The target is an importin N-terminal domain-containing protein from Digenea.

Target sequence: MDATAESVASAFAVVLGQEQGDRRLAEQRLTALEVLDSYPIVLANLTTDEQVAVGIRQLAAITLKQYVYNHWSETECPNFKPPQPSDEKPTTEL

Starting nanobody, numbered sequentially along the chain: EVQLVESGGGLVQAGGSLRLSCVASGIDIEDNLMAWYRQPPGNERDWVATILLELLYYADSVKGRFTVSRDNAKNTLYLQMNSLEPEDTATYYCWDYFNDIWGQGTLVTVSS

Modelled complex:
């Protein structure tokens, strides 16, 4: 797992309550990571990595759905449905 | 517009129970990370509990006493609080992680 993926997973663990930590700091880290071009790919990799705890995988999946939704124009793709987290190999690589 | 409105707070004696509600509008809570926080008088907001789909997480101080649930048909998040202690006195807030939206809060006072 690369350093960006570790940073996202660690912050997600704090947000979920799986790990003790400063939740405000975790949210600030996620805000900074969300601007990276690699962010949606990192989320897809976390979603499909069975070595990653289920809560982190589910949060990664839902976060990716929200990311895709927010980065598509509602006027261009009003009916877009993000890939589901249960897919073995989601096609979310951009 | 996304809004969260907490209710159900009040005065309760130690050992008592109370159920808080958080009604959401403008979002569906079913596929969202929702959480309860509390702010004791004169202190910072502290995390209480998190719900994400079927996953539930609790602060150690409330495990076994508090239960989070939701009613997707009513778009409402609940916090069932049992065996209340004076240290549970706080304003309770629900939080929508993805939109970073807080409710106005509902005050719970636990008297000894």
């Amino acid at each position: 797992m690369d350093a960006t993926a570790e940073s996202v997973a660690s912050a997600f663990a704090v947000v979920l309550g799986q790990e003790q930590g400063d939740r405000r700091l975790a949210e600030q880290r996620l805000t900074a990571l969300e601007v990276l071009d690699s962010y949606p790919i990192v989320l897809a990799n976390l979603t499909t990595d069975e070595q990653v705890a289920v809560g982190i995988r589910q949060l990664a999946a839902i976060t990716l759905k929200q990311y895709v939704y927010n980065h598509w124009s509602e006027t261009e793709c009003p009916n877009f449905k993000p890939p589901q987290p249960s897919d073995e190999k989601p096609t979310t690589e951009l | 517009e996304v809004q969260l409105v907490e209710s159900g707070g009040g005065l309760v004696q130690a050992g008592g129970s109370l159920r808080l509600s958080c009604v959401a509008s403008g979002i569906d809570i079913e596929d969202n990370l929702m959480a309860w926080y509390r702010q004791p008088p004169g202190n910072e907001r502290d995390w209480v509990a998190t719900i994400l789909l079927e996953l539930l997480y609790y602060a150690d101080s409330v495990k076994g006493r508090f239960t989070v649930s939701r009613d997707n048909a009513k778009n409402t998040l609940y916090l069932q609080m049992n065996s209340l202690e004076p240290e549970d006195t706080a304003t309770y807030y629900c939080w929508d992680y993805f939109n970073d939206i807080w409710g106005q809060g509902t005050l719970v006072t636990v008297s000894s």

Every structure and binding outcome described here is computed, not measured.

Round 1 applies p.Leu33Ile + p.Phe98Trp to the starting nanobody. Its Leu33, in CDR1, rests against target Leu16 and Leu59, and its Phe98, in CDR3, against target Ile62 and Thr63. With these mutations, binding is expected to decrease sharply. The variant has no reliable pose, so the starting design remains the current lead. Both new side chains suit a hydrophobic surface chemically, suggesting a problem of shape.

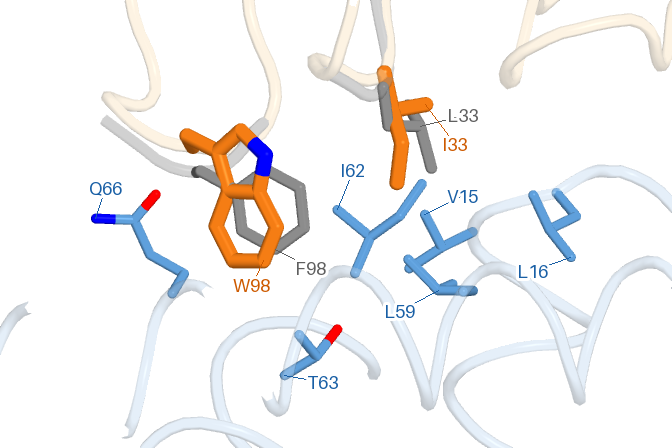
Mutations p.Leu33Ile + p.Phe98Trp near target Leu16, Leu59 and Ile62, with old side chains gray, new ones orange and target residues blue. Throughout, dashed lines are the polar contacts of just the one model drawn; the discussion ignores those that don't recur across predictions.

Round 2 tries p.Tyr57Val + p.Tyr97Ile. Tyr57 in CDR2 contacts target Leu16 and Gln18, while Tyr97 in CDR3 covers target Val15, Leu30 and Leu59. The prediction is that this variant binds far less strongly than the current lead. It cannot be placed with confidence, perhaps because short, branched side chains lack the reach and flat face of tyrosine.

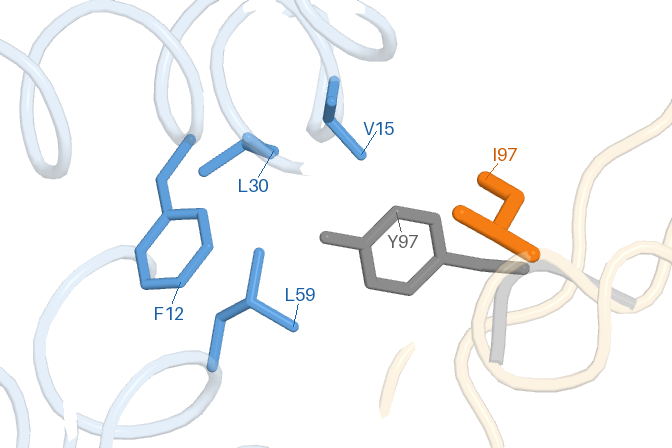
Mutation p.Tyr97Ile, overlaid on the earlier pose, near target Val15, Leu30 and Leu59.

Round 3 introduces p.Leu52Phe + p.Asp100Asn. Leu52 in CDR2 sits against target Leu16, Gln58, Leu59 and Ile62, and Asp100 in CDR3 lies close to the like-charged target Glu27. The variant's predicted affinity comes out ahead, making it the current lead. Phe52 keeps the same partners, Asn100 grazes target Arg23 and Glu27, and the binder's Phe98 gains target Leu59. The ring may fill its site better, and the neutral amide should relieve repulsion, but their contributions cannot be separated.

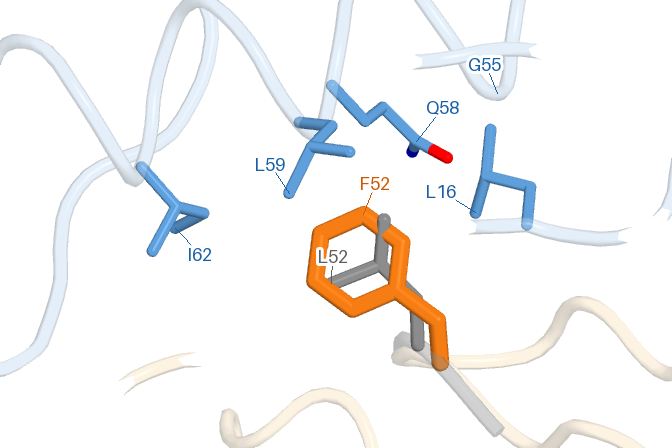
Mutation p.Leu52Phe among target Leu16, Gln58, Leu59 and Ile62.

Round 4 tests p.Asp31Ser + p.Phe98Tyr. Asp31 in CDR1 only brushes target Ile62, whereas Phe98 now contacts target Leu59, Ile62, Thr63 and Gln66. When these mutations enter the current lead, modelled binding declines. Ser31 still brushes Ile62. Tyr98 loses Gln66 but forms hydrogen bonds to target Thr63, including its backbone. New hydrogen bonds need not be a net gain, since they may not repay the cost of stripping water from a hydroxyl.

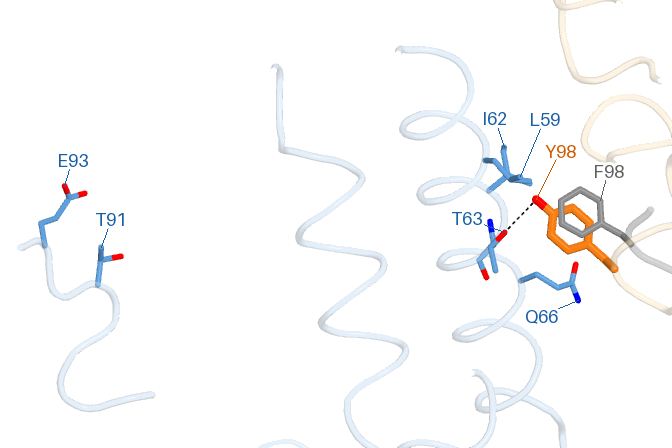
Mutation p.Phe98Tyr beside target Leu59, Ile62, Thr63 and Gln66.

Round 5 brings p.Thr50Trp + p.Phe98His. Thr50 in CDR2 rests on target Leu16 and hydrogen-bonds to its backbone, and Phe98 lies on the target helix around Ile62. Binding is expected to fall well below that of the current lead. No dependable pose emerges. Tryptophan may be too bulky for the threonine's place, and histidine too polar for the phenylalanine's.

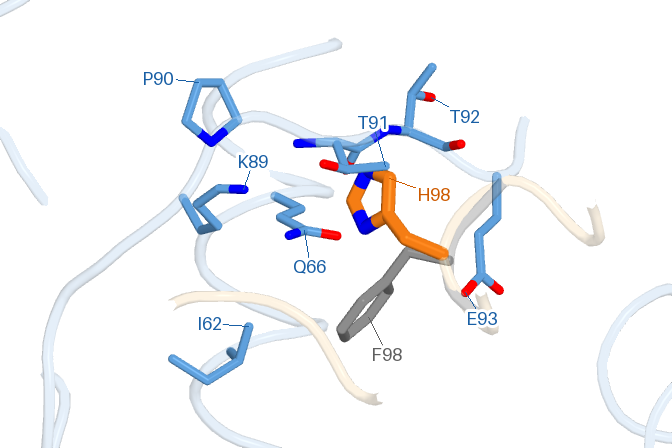
Mutation p.Phe98His, overlaid on the earlier pose, near target Ile62 and Gln66.

Round 6 pairs p.Asp28Arg + p.Tyr97Asn. Asp28 in CDR1 has no consistent target partner, while Tyr97 now contacts target Val15 and Leu59. In the model, this variant seems to bind much more weakly than the current lead. Its placement is uncertain. Putting a small amide against nonpolar residues is the likelier cause, although the charge reversal could also matter.

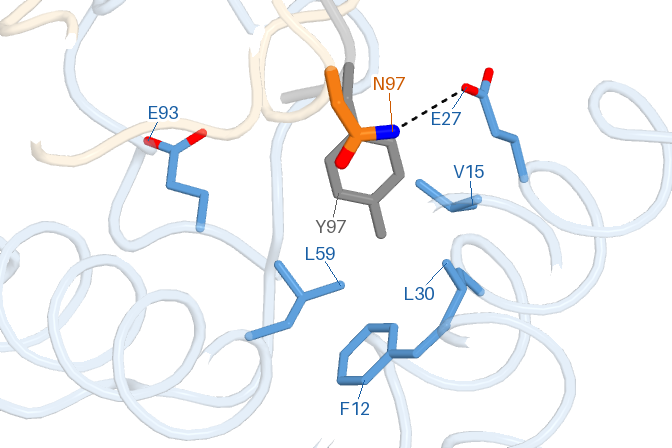
Mutation p.Tyr97Asn near target Phe12, Val15, Leu30 and Leu59.

Round 7 makes p.Thr50Val + p.Phe98Leu, changing the binder's hydrogen-bond partner for target Leu16 and its ring against target Leu59, Ile62, Thr63 and Gln66. Computed affinity comes out far behind the current lead. The variant finds no convincing pose. Valine has nearly the shape of threonine but no hydroxyl, and leucine offers less surface than phenylalanine, so either loss could be responsible.

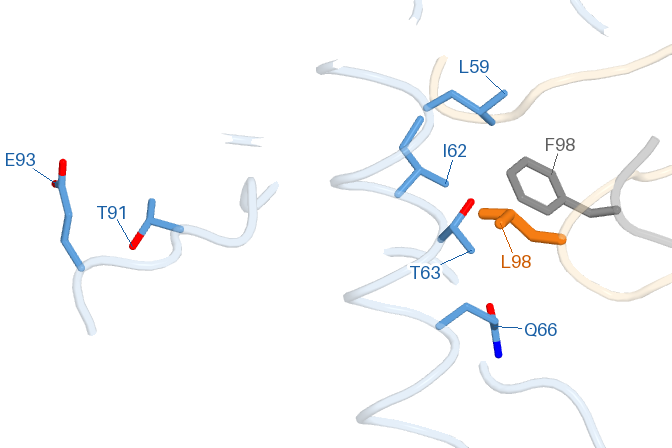
Mutation p.Phe98Leu beside target Leu59, Ile62, Thr63 and Gln66.

Round 8 combines p.Asp31Ser + p.Leu33Ile in CDR1. Asp31 skims target Ile62, and Leu33 nestles against target Val15, Leu16 and Leu59. With both introduced, predicted binding drops steeply, and no trustworthy pose remains. Ser31 was compatible with a defined pose in round 4, so suspicion falls on Ile33, which branches closer to the backbone than leucine and may fit this patch poorly.

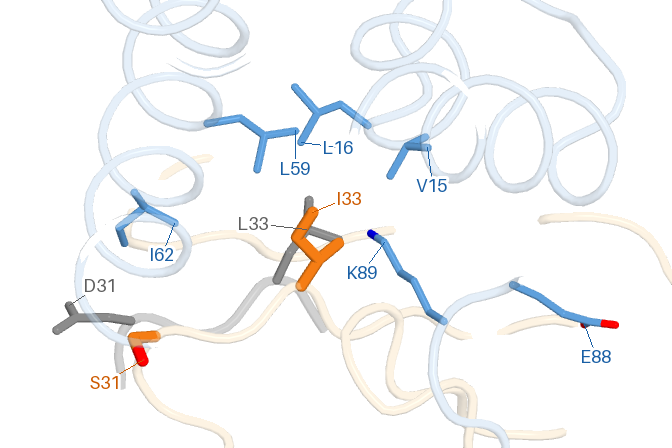
Mutations p.Asp31Ser + p.Leu33Ile near target Val15, Leu16, Leu59 and Ile62.

Round 9 examines p.Phe52Ile + p.Tyr57Leu in CDR2. Phe52 contacts target Leu16, Gln58, Leu59 and Ile62, and Tyr57 contacts target Leu16 and Gln18. Binding is expected to decrease relative to the current lead. Both replacements keep those partners, but the binder's Thr50 stops packing against target Leu16 and its Phe98 loses target Leu59. The rings may help seat neighbouring binder residues as well as making contacts of their own.

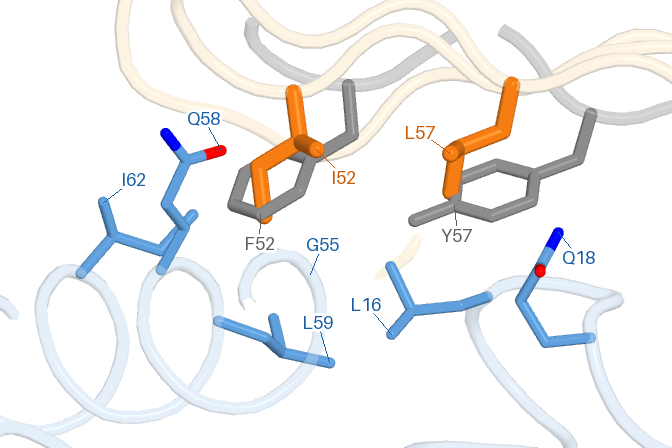
Mutations p.Phe52Ile + p.Tyr57Leu beside target Leu16, Gln18, Gln58, Leu59 and Ile62.

Round 10 tries p.Thr50Ile + p.Asn100Glu. Thr50 hydrogen-bonds to the backbone of target Leu16, and Asn100 lightly touches target Arg23 and Glu27. This variant is predicted to bind far less strongly than the current lead. The model cannot settle on a pose. Isoleucine has no hydroxyl to offer, and glutamate probably restores the repulsion with Glu27.

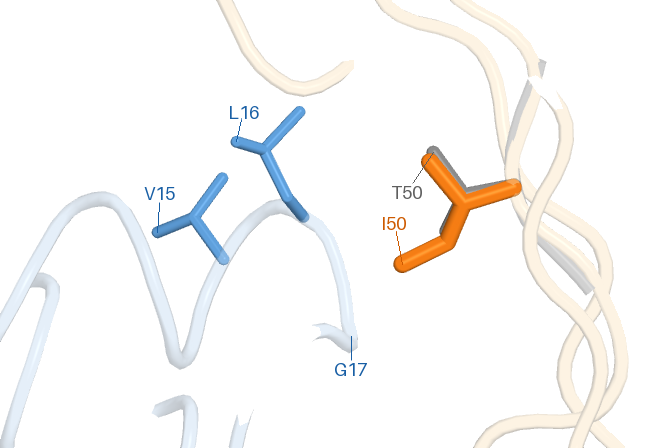
Mutation p.Thr50Ile, overlaid on the earlier pose, near target Val15, Leu16 and Gly17.

Round 11 introduces p.Asn32Ser + p.Asn99His, in CDR1 and CDR3 respectively. Neither asparagine makes lasting contact with the target. Set against the current lead, the variant's computed affinity comes out ahead, and it takes over as lead. Ser32 and His99 also lack steady partners, so contacts do not explain the gain. An effect on loop shape is one possibility.

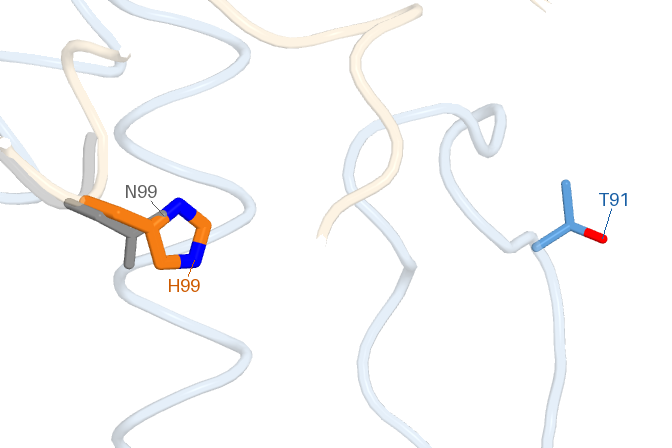
Mutation p.Asn99His, shown with target Thr91.

Round 12 applies p.Phe52Leu + p.Leu53Gly. Phe52 spans target Leu16, Gln58, Leu59 and Ile62, and its CDR2 neighbour Leu53 leans on target Gln58. When these mutations are introduced, modelled binding declines markedly. Leu52 misses Leu16, Gly53 scarcely reaches Gln58, and the binder's Leu33 loses target Val15. Shrinking adjacent side chains probably loosens the packing, and glycine may also make the loop more mobile.

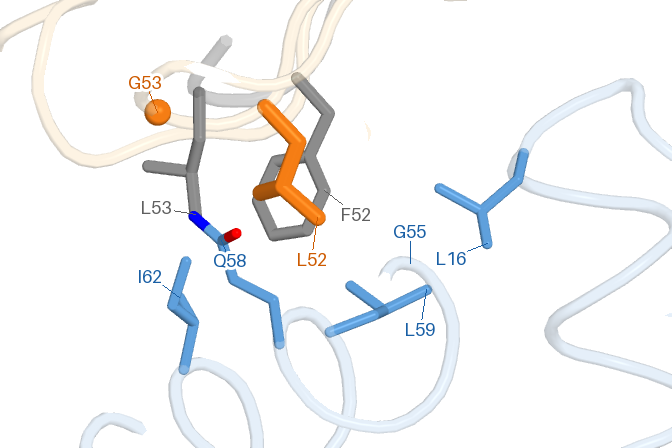
Mutations p.Phe52Leu + p.Leu53Gly near target Leu16, Gln58, Leu59 and Ile62.

Round 13 tests p.Tyr97Thr + p.Phe98Leu in CDR3. Tyr97 contacts target Val15 and Leu59, while Phe98 now contacts target Leu59, Ile62 and Gln66. A large decrease in binding is expected relative to the current lead. The variant has no well-defined pose. Removing both rings plausibly leaves too little surface to cover the target's hydrophobic patch around Leu59.

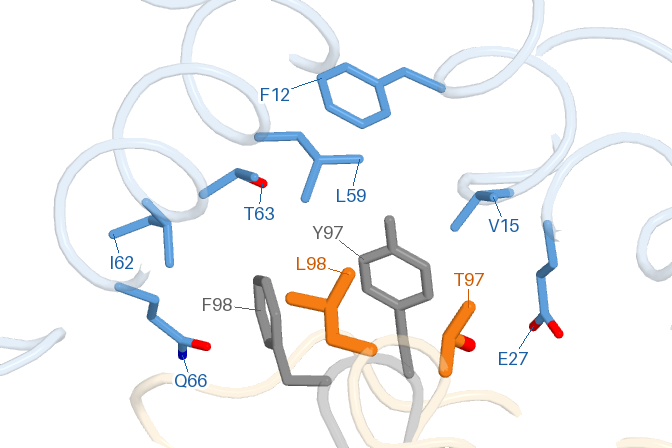
Mutations p.Tyr97Thr + p.Phe98Leu, overlaid on the earlier pose, near target Val15, Leu59, Ile62 and Gln66.

Round 14 makes p.Leu53Ile + p.Phe98Leu. Leu53 rests on target Gln58, and Phe98 on target Leu59, Ile62 and Gln66. By prediction, the variant binds much less strongly than the current lead, and its position on the target is unresolved. Leu98 has now accompanied a large loss with three different partner mutations. This suggests that the ring matters, though it does not clear Ile53.

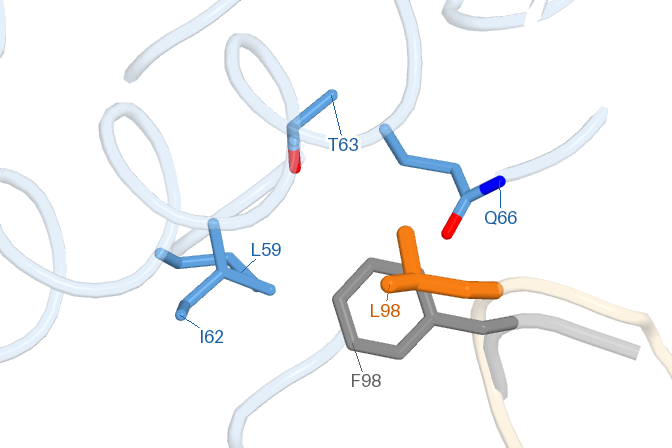
Mutation p.Phe98Leu near target Leu59, Ile62, Thr63 and Gln66.

Round 15 brings p.Leu53Thr + p.Leu55Gly. These CDR2 leucines lie against target Gln58 and Val54 respectively. The variant's predicted affinity trails the current lead by a wide margin. No credible pose is found. Each leucine makes only a modest contact, but together they may secure the loop along this end of the target helix.

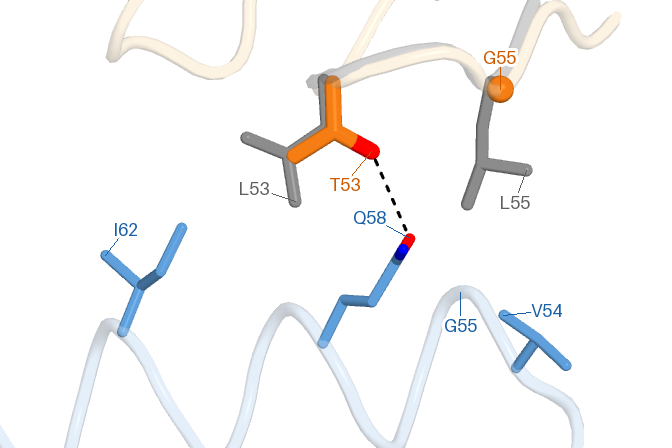
Mutations p.Leu53Thr + p.Leu55Gly near target Val54, Gly55, Gln58 and Ile62.

Round 16 combines p.Phe52Leu + p.Leu55Gly. Phe52 sits among target Leu16, Gln58, Leu59 and Ile62, and Leu55 touches target Val54. With this pair in the current lead, computed binding weakens greatly. Leu52 no longer reaches Ile62, and Gly55 has no stable contact. Here and in round 12, leucine covers less of the site than phenylalanine, although a glycine mutation may share the blame each time.

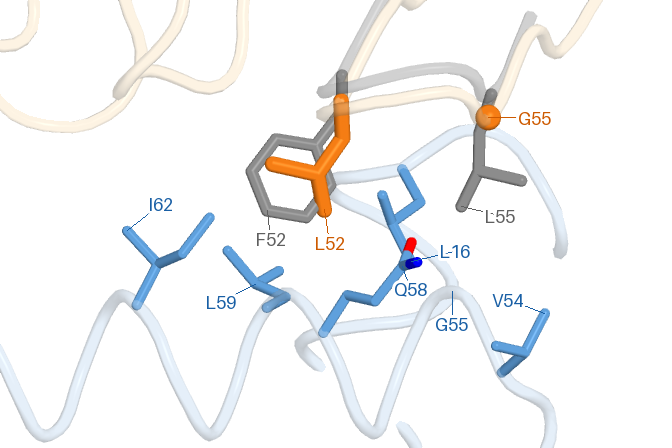
Mutations p.Phe52Leu + p.Leu55Gly near target Leu16, Val54, Gln58, Leu59 and Ile62.

Round 17 examines p.Leu33Ile + p.Asn100Trp. Leu33 contacts target Val15, Leu16 and Leu59, while Asn100 just reaches target Arg23 and Glu27. Binding is expected to decrease substantially from the current lead. As with every Ile33 variant, the pose is unreliable. A bulky indole may also be ill suited to the charged residues facing position 100, but its effect is not isolated.

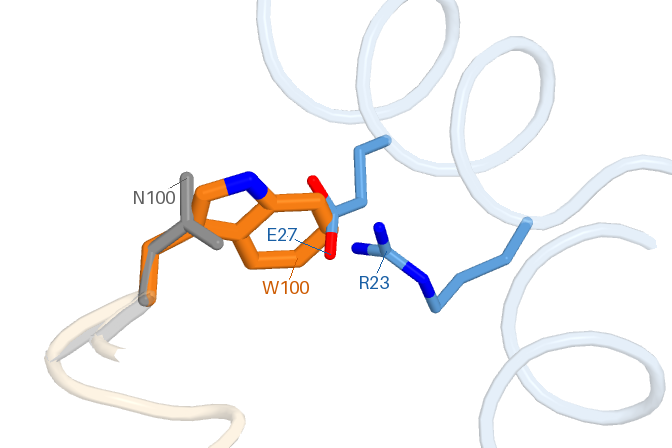
Mutation p.Asn100Trp, overlaid on the earlier pose, near target Arg23 and Glu27.

Round 18 introduces p.Asp31Glu + p.Leu56Thr. Asp31 makes glancing contact with target Ile62, and Leu56 in CDR2 has no regular partner. In the model, the variant seems to bind more strongly than the current lead, which it replaces. Glu31 forms a salt bridge with target Lys65, while Thr56 makes no steady contact. Glutamate's extra methylene probably brings the charge within reach of the lysine, though Thr56 could contribute indirectly.

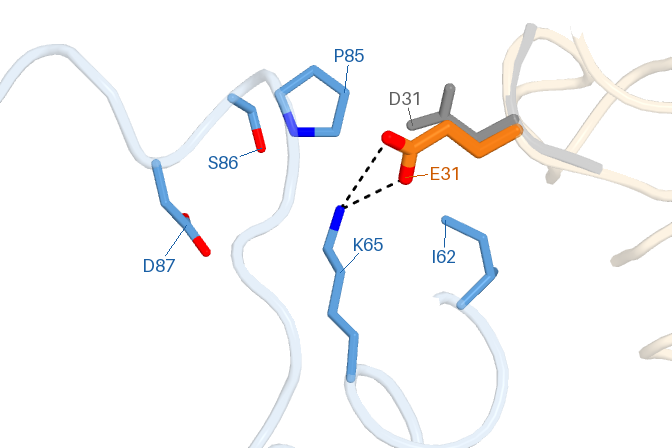
Mutation p.Asp31Glu beside target Ile62 and Lys65.

The round 18 variant is the best design overall, carrying p.Asp31Glu + p.Asn32Ser + p.Leu52Phe + p.Leu56Thr + p.Asn99His + p.Asp100Asn. It is predicted to bind far better than the starting nanobody, with moderate confidence in the modelled interface.

Final sequence: EVQLVESGGGLVQAGGSLRLSCVASGIDIEESLMAWYRQPPGNERDWVATIFLELTYYADSVKGRFTVSRDNAKNTLYLQMNSLEPEDTATYYCWDYFHNIWGQGTLVTVSS

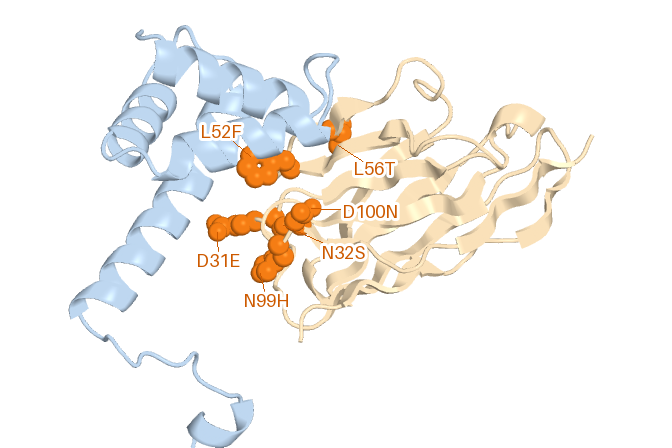
The final complex, with the target pale blue, the binder pale orange and side chains that differ from the start as orange spheres.

The predictions favor a binder that closely covers the target's hydrophobic patch of Val15, Leu16, Leu59 and Ile62. On the binder, that means leucine at 33, phenylalanine at 52 and 98, and tyrosine at 57 and 97. Thr50 adds a small polar side chain that hydrogen-bonds to the backbone of target Leu16, while Leu53 and Leu55 extend the packing to target Gln58 and Val54. The binder's Tyr37 and Trp95 meet target Arg23, and its Trp47 meets target Gly17, though none of these was varied.

At the edges, the predictions favor a long acidic side chain at binder position 31, facing target Lys65, and a small neutral one at 100, near target Glu27. They disfavor isoleucine at 33, loss of the hydroxyl at 50, non-aromatic residues at 52, 57 or 97, glycine at 53 or 55, every tested replacement for Phe98, and negative charge at 100. Because all mutations came in pairs, these preferences are inferences, firmest where a pattern recurs with different partners.